A surface made of loops poses an awkward chemical problem for a binder. Glycines offer little but backbone, exposed polar groups are already satisfied by water, and nonpolar side chains lie scattered among charged ones. Such was the site on this target, a MurNAc-LAA domain-containing protein from Pseudomonadota. All structures and binding effects described here were computed, and none was measured.

Target sequence: MKIAIVVGHNERAQGATRITDGQSEYVWNGHLAQLIAEHGPEVRIFRRRSGGGYSAEINRVYGEVDAWGATCSIELHFNGSPDPRATGCLTLSSGSSRSRRLADAVHARMLAVMGNQDDGIEVRGREARGGLSLHAGKASAILVEPYFGGNARYCAVADARKDQLAEAIYEGAVAFCRAQAVLPA

Starting binder, a 63-residue minibinder with three helices: KYEEYFKRMRKVIKKMTIKKLALFHANIKDYAENEDHLSKEAKQALLDFVKEVKEYLERRKKQ

In silico complex, binder last:
Amino acid sequence: MKIAIVVGHNERAQGATRITDGQSEYVWNGHLAQLIAEHGPEVRIFRRRSGGGYSAEINRVYGEVDAWGATCSIELHFNGSPDPRATGCLTLSSGSSRSRRLADAVHARMLAVMGNQDDGIEVRGREARGGLSLHAGKASAILVEPYFGGNARYCAVADARKDQLAEAIYEGAVAFCRAQAVLPA
Amino acid sequence: KYEEYFKRMRKVIKKMTIKKLALFHANIKDYAENEDHLSKEAKQALLDFVKEVKEYLERRKKQ
Repeated sequence: MKIAIVVGHNERAQGATRITDGQSEYVWNGHLAQLIAEHGPEVRIFRRRSGGGYSAEINRVYGEVDAWGATCSIELHFNGSPDPRATGCLTLSSGSSRSRRLADAVHARMLAVMGNQDDGIEVRGREARGGLSLHAGKASAILVEPYFGGNARYCAVADARKDQLAEAIYEGAVAFCRAQAVLPA
Repeated sequence: KYEEYFKRMRKVIKKMTIKKLALFHANIKDYAENEDHLSKEAKQALLDFVKEVKEYLERRKKQ
């Protein structure tokens, strides 16, 4: 099994920002990716790089994921809104059977760690927000947003349980890969 | 409606270096302009804050 962890956004446009400490998605999830990779050698971290526009950026990183031969990929984000009621844990899926099974394995585990609102698993087409990452590569792909950076309570929970969140993502990916290996072609 | 969010953000940005503040401004501008899941009200509130942060950054550069 080969588990690709893709850090969302890039160094020049780093996504949403945490209201507790000002960390961007790119920085905070870069550390989360390291924590996930510490669980085993089957994990590899990939970083998006700006240049050539959004589609080129996404196609480039998922081309690298494919060249490595990933079984699955998980792109790390967190959500952003100034609305204090925005609190939930969300996972995006391509809608394929394999992507949905990966999302099922990962989302429930993340939600158990975060203890926030269950915003569920949403299917996104290629053109929808976050959708290109789910469709650009050959691996079973999801994108995760376990909390909102605009919510101080859940920023604190995410920090306090960051090791457990990394473990949840890793164990979800492993469970998927093991289940996928025993299914008929 | 979003006053607590911006109050906390103002505290965070006051602690930033000019280099970090410039990066923060660019990031929140990109987010406010390009995120399609924000309500019209949330997007406008963020865009207003982007302008505030730009003005603050320019004042910091002149000190």

In the starting model, the binder's first helix lay against the target's I19 and P82, and its second ran past Q14 to T17. The loop leading to its third helix faced the target's G80 and R129. This binder served as the initial working design, and each variant was made from, and compared with, the working design of the moment. All replacements were in the binder.

## Variant 1: R8Q, F24Y, K54E

Together, R8Q, F24Y and K54E were predicted to be affinity-neutral. In helix 1, Q8 kept the arginine's contact with the target's I19 but no longer reached A152. In helix 2, Y24 rested on the target's T17, as phenylalanine had, and extended to G22. Position 54, in helix 3, made no lasting contact with either charge.

Nearby, the binder's N27 and Y31 engaged the target's G15, while M9 left T17 and Y31 stopped packing on G80. Gains and losses may have cancelled, and the working design was unchanged.

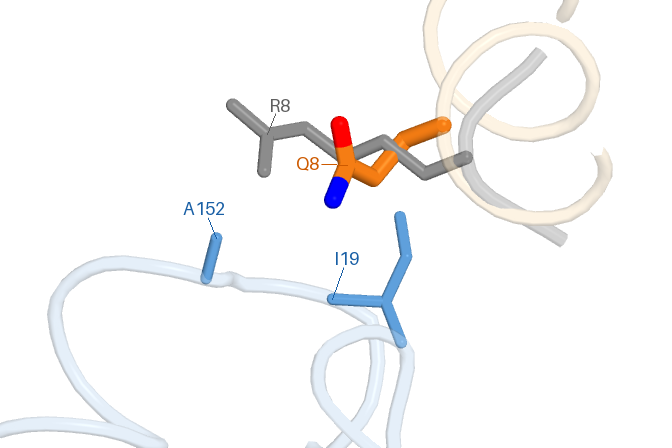
R8Q near the target's I19 and A152, with the old side chain in gray, the new one in orange and target residues in blue. Here and below, any dashes link polar atoms that lie close in one sampled model; some don't hold up in repeat predictions, and the text doesn't count them.

## Variant 2: F6Y, Y31G, L38M

The variant carrying F6Y, Y31G and L38M gave a large predicted loss of affinity and was discarded. It could not be placed reliably on the target, so only the old contacts offered clues. F6 in helix 1 had grazed the target's P82, and L38 in the loop had grazed G80 and S81.

Y31, in helix 2, had done more, lying on the target's A16 and G80 and hydrogen bonding to the G80 backbone. Glycine removes that whole side chain and tends to destabilize helices, making it the likeliest cause, although it was not tested alone.

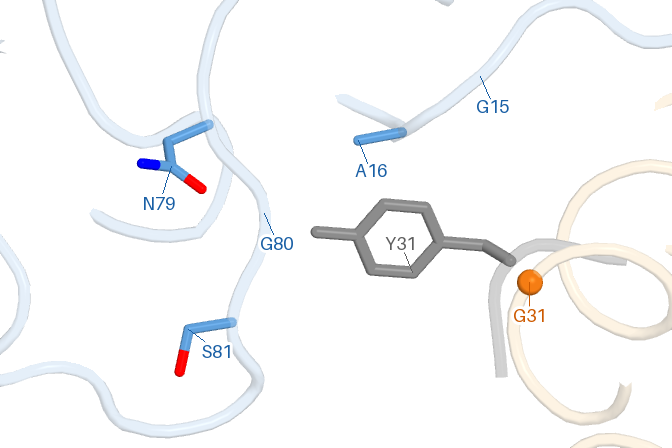
Y31G beside the target's G15, A16, N79, G80 and S81.

## Variant 3: K1H, M9V, F24A

In the presence of K1H, M9V and F24A, modelled binding appeared greatly diminished. No dependable binding arrangement emerged, and the working design stood. Histidine should have eased any repulsion between the binder's N-terminal K1 and the target's R85.

The other replacements, however, shortened M9, which had covered the target's T17 and I19, and F24, which had also rested on T17. Trimming both may have left this patch poorly covered, and valine is also less suited to a helix than methionine.

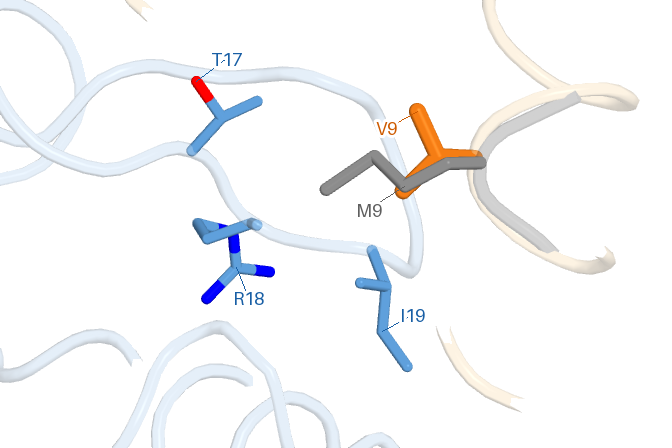
M9V near the target's T17, R18 and I19, with the variant laid onto the earlier design's pose.

## Variant 4: Y5V, R8L, L38T

Incorporating Y5V, R8L and L38T was predicted to reduce affinity sharply, and they were not kept. The variant's position on the target was uncertain. In helix 1, Y5 had spanned the target's I19, P82 and G150, a reach that valine could hardly match. R8 had lain on I19 and A152, whereas L38 had only skimmed G80 and S81. Losing the bridging ring was a plausible explanation, but the three effects could not be separated.

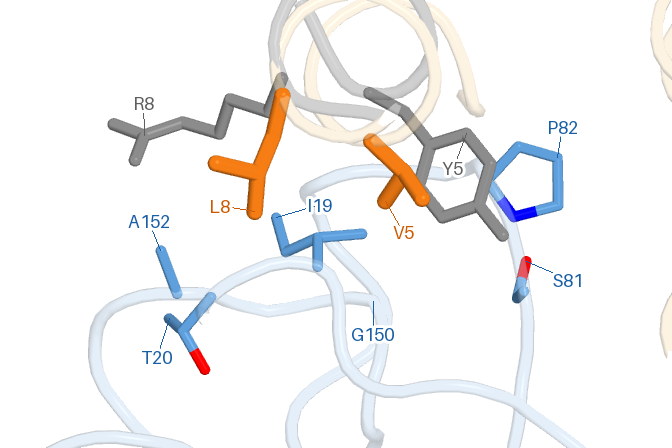
Y5V and R8L superimposed on the earlier design's pose, with the target's I19, T20, S81, P82, G150 and A152.

## Variant 5: F6Y, R8E, M9Q

The combination of F6Y, R8E and M9Q was computed to be affinity-reducing and was set aside. Y6 grazed the target's P82 just as F6 had, and E8 held I19 but lost A152. Where methionine had packed on the target's T17 and I19, Q9 only brushed those residues and R18, perhaps because a polar amide makes a poor partner for nonpolar groups.

The binder also gained contacts with the target's A13 and G15, but Y2 slipped off D83, and Y31 lost both its packing and its hydrogen bond at G80.

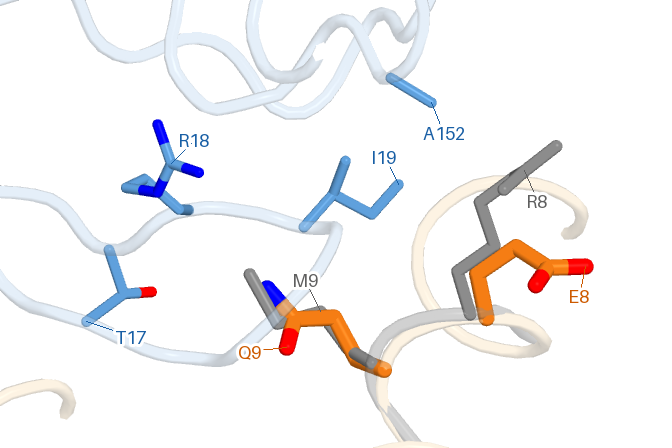
M9Q and R8E facing the target's T17, R18, I19 and A152.

## Variant 6: F24Y, L38E, A42I

With F24Y, L38E and A42I came a predicted affinity gain, and this variant became the working design. Y24 again reached the target's T17 and G22. In the loop, E38 replaced leucine's glancing contact with a hydrogen bond to the target's S81, a natural pairing for a carboxylate. In helix 3, I42 offered the target's P82 a larger nonpolar surface than alanine had.

The binder's N27 and Y31 picked up G15, while packing between R8 and A152, M9 and T17, and Y31 and G80 lapsed. Those same shifts had accompanied F24Y in variant 1 without benefit, which suggested a role for L38E, A42I or both.

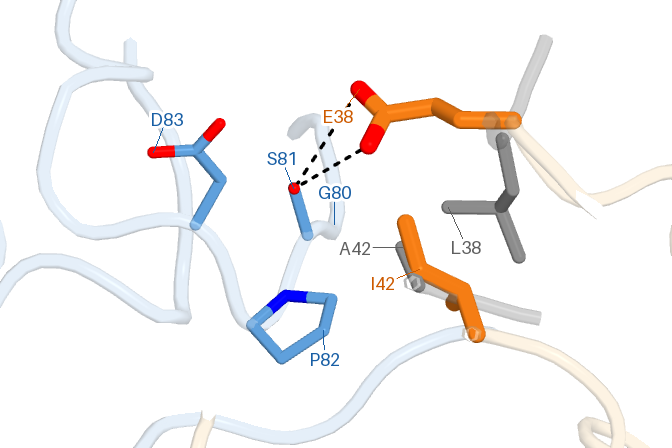
L38E and A42I alongside the target's G80, S81, P82 and D83.

## Variant 7: Y2F, Y24N, E35K

With Y2F, Y24N and E35K present, computed binding appeared much weaker, so the working design remained. Near the N-terminus, F2 preserved tyrosine's packing on the target's P82 and D83. N24 exchanged the ring's packing on T17 and G22 for a hydrogen bond to T17.

In the loop, E35 had formed a salt bridge with the target's R129. Lysine still lay against that arginine but brought a like charge to it, and the binder's E38 lost its bond to S81. Repulsion probably contributed, possibly along with the loss of the ring at position 24.

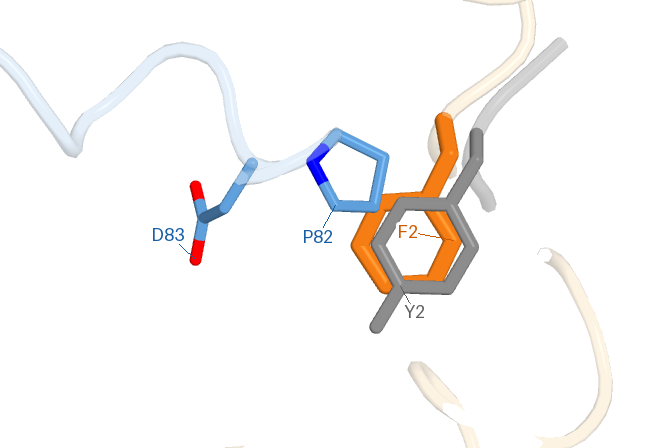
Y2F next to the target's P82 and D83.

## Variant 8: D36E

Incorporating D36E alone was predicted to boost affinity, and it was carried forward. This loop aspartate had formed a salt bridge with the target's R129 in the starting model, but in the working design it made only marginal contact. Glutamate, longer by one methylene, packed against the arginine. Since the charge was the same, extra reach was the likely advantage.

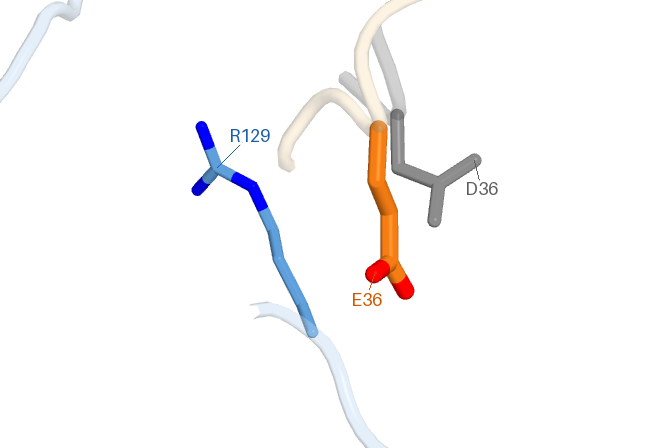
D36E beside the target's R129.

## Variant 9: D30N

The single replacement D30N was computed to be strongly affinity-reducing and was not adopted. D30, in helix 2, had only brushed the target's A13, yet exchanging its carboxylate for an amide left the binder without a trustworthy placement. The contacts did not explain so large an effect.

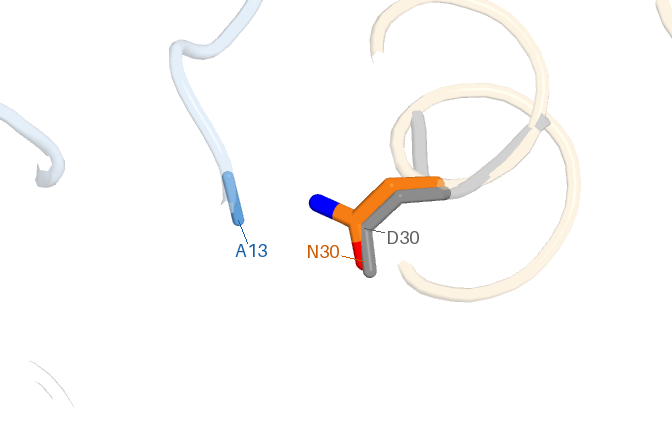
D30N near the target's A13, with the variant overlaid on the earlier design's pose.

## Variant 10: E36F

E36F gave predicted parity in affinity, and the working design kept its glutamate. Phenylalanine packed on the target's R129 as E36 had. Aromatic rings can lie favorably against arginine, so the result suggested that reaching R129 mattered more at this position than carrying a negative charge.

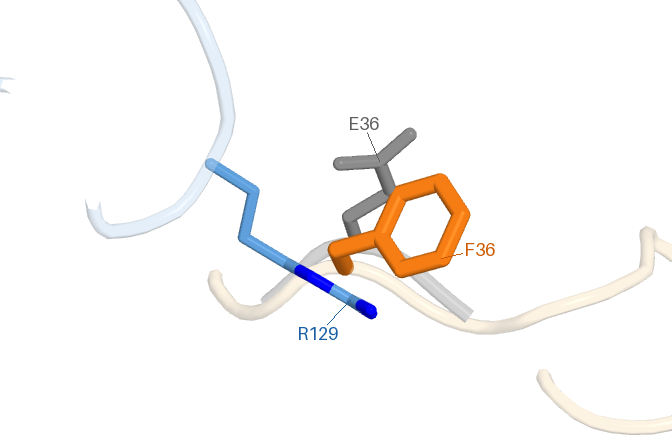
E36F beside the target's R129.

## Variant 11: K1M

In the presence of K1M, modelled binding appeared essentially unaffected, and lysine was retained. Although K1 had begun near the target's R85, it had no persistent contact in the working design, and methionine made none either. There was probably little repulsion left to relieve.

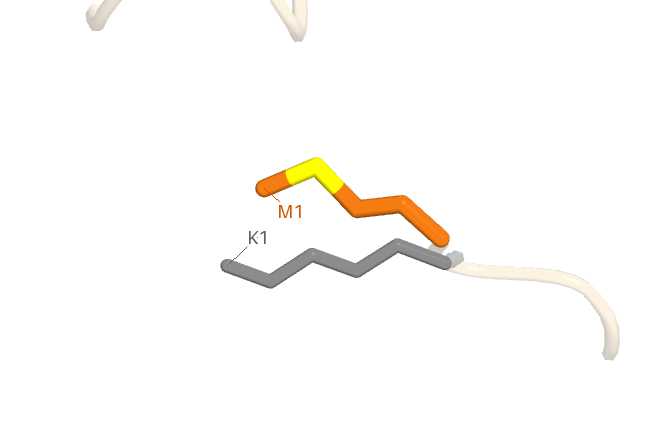
K1M, with no target residue close enough to be drawn.

## Variant 12: R8Q, E36D, E38P

Introducing R8Q, E36D and E38P was expected to reduce affinity, and the working design stayed as it was. Q8 maintained the contact with the target's I19. In the loop, D36 drew back to the fringe of the target's R129, undoing the change made in variant 8. P38 had no side chain group able to replace the hydrogen bond to S81, and it lost steady contact altogether. The two loop replacements thus offered the readiest explanation.

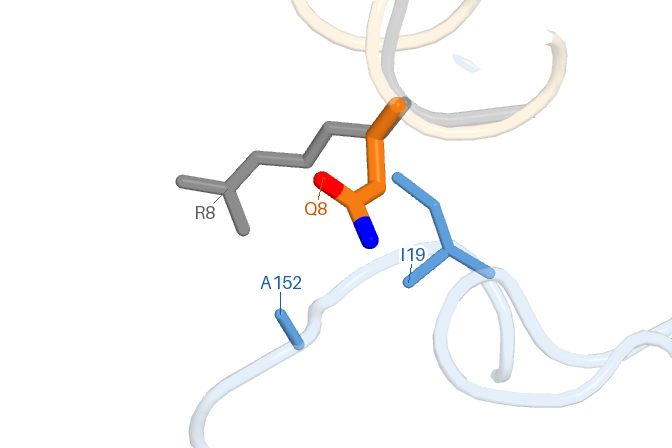
R8Q near the target's I19 and A152.

## Variant 13: Y2A, E35I, E38Q

Y2A, E35I and E38Q together proved strongly affinity-reducing in the prediction, and none was kept. The complex was too uncertain to show new contacts. Alanine removed the ring that had covered the target's P82 and D83, and isoleucine could not form the salt bridge with R129. Glutamine could in principle still bond to S81, though without glutamate's charge. Any of these changes might have contributed.

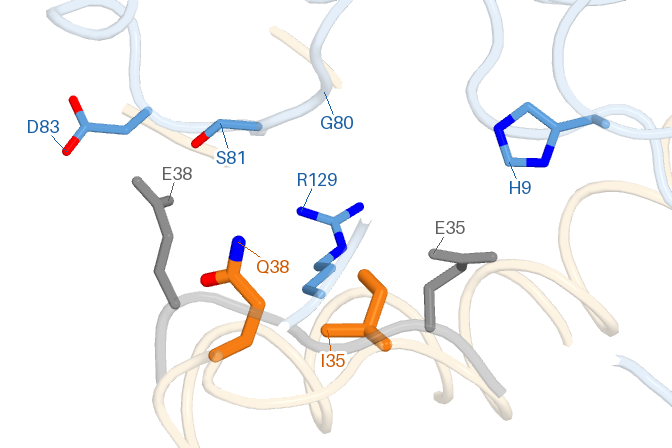
E38Q and E35I placed on the earlier design's pose, with the target's H9, G80, S81, D83 and R129.

## Variant 14: Y31K, E35Y, E38Q

The variant with Y31K, E35Y and E38Q showed a steep predicted affinity loss and was dropped. It yielded no credible bound model. A flexible, charged lysine had replaced the ring lying on the target's G15 and A16, while the acidic partners of R129 and S81 had both become neutral. Position 36 had accepted an aromatic ring beside R129, but these accompanying changes obscured whether position 35 could do so.

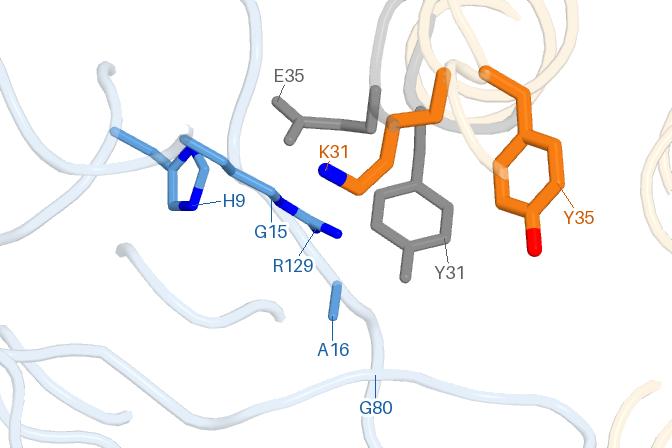
Y31K and E35Y with the target's H9, G15, A16, G80 and R129.

## Variant 15: R8Q, M9L, D30N

In the presence of R8Q, M9L and D30N, computed binding appeared enhanced, and the variant became the working design. The contacts hardly changed: Q8 and L9 both packed on the target's I19, and N30 brushed A13. Leucine is less flexible than methionine and may have settled against isoleucine more readily, but its effect was not isolated.

D30N alone had been predicted to be very damaging, so its effect apparently depended on the accompanying replacements, in a way the contacts did not reveal.

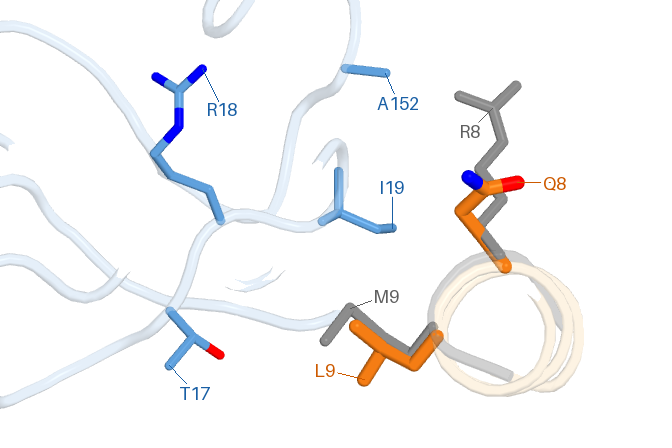
M9L and R8Q facing the target's T17, R18, I19 and A152.

## Variant 16: Y24L, N30D, Y31F

Incorporating Y24L, N30D and Y31F was predicted to leave affinity about the same, so the working design was retained. L24 only skimmed the target's T17 and G22, where tyrosine had packed, and D30 grazed A13 as asparagine had. F31 lay on the target's A16 and G80 instead of G15 and A16, and the binder's Y5 gained contact with S81. The hydroxyl at position 31 seemed dispensable here, although offsetting effects were possible.

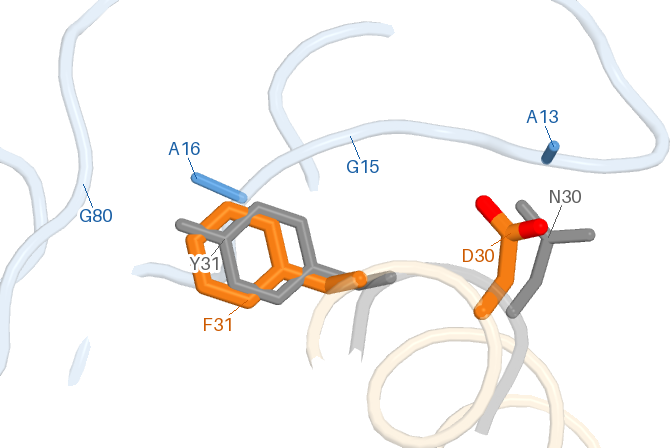
Y31F and N30D beside the target's A13, G15, A16 and G80.

## The resulting design

The best design overall was variant 15, which carried R8Q, M9L, F24Y, D30N, D36E, L38E and A42I. It was predicted to bind far better than the starting binder, with a confidently modelled interface.

Final sequence: KYEEYFKQLRKVIKKMTIKKLALYHANIKNYAENEEHESKEIKQALLDFVKEVKEYLERRKKQ

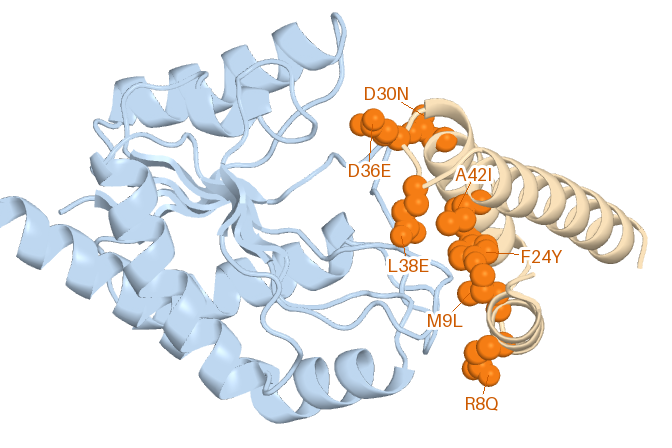
The final complex, with the target in pale blue, the binder in pale orange and the side chains that differ from the start as orange spheres.

The predictions favored broad nonpolar coverage of the target's I19 and P82. Binder Y5 bridged the two, supported by Q8 and L9 on I19 and by Y2 and I42 on P82, while V12 rested on the target's D21. Along the target's Q14 to T17 stretch, they favored an aromatic ring at binder position 31 and a sizeable, largely nonpolar side chain at 24. The amide of N27, never replaced, bonded to the backbone of Q14 and G15.

In the binder's loop, the favored arrangement was glutamate at 35 for a salt bridge with the target's R129, a side chain at 36 long enough to pack on that arginine, and glutamate at 38 to bond with S81. The predictions argued against small side chains at 2, 5, 24 and 31, valine or glutamine at 9, proline at 38, and loss or reversal of the charge at 35. These warnings came from combined replacements, so they marked changes to avoid without establishing the cost of each.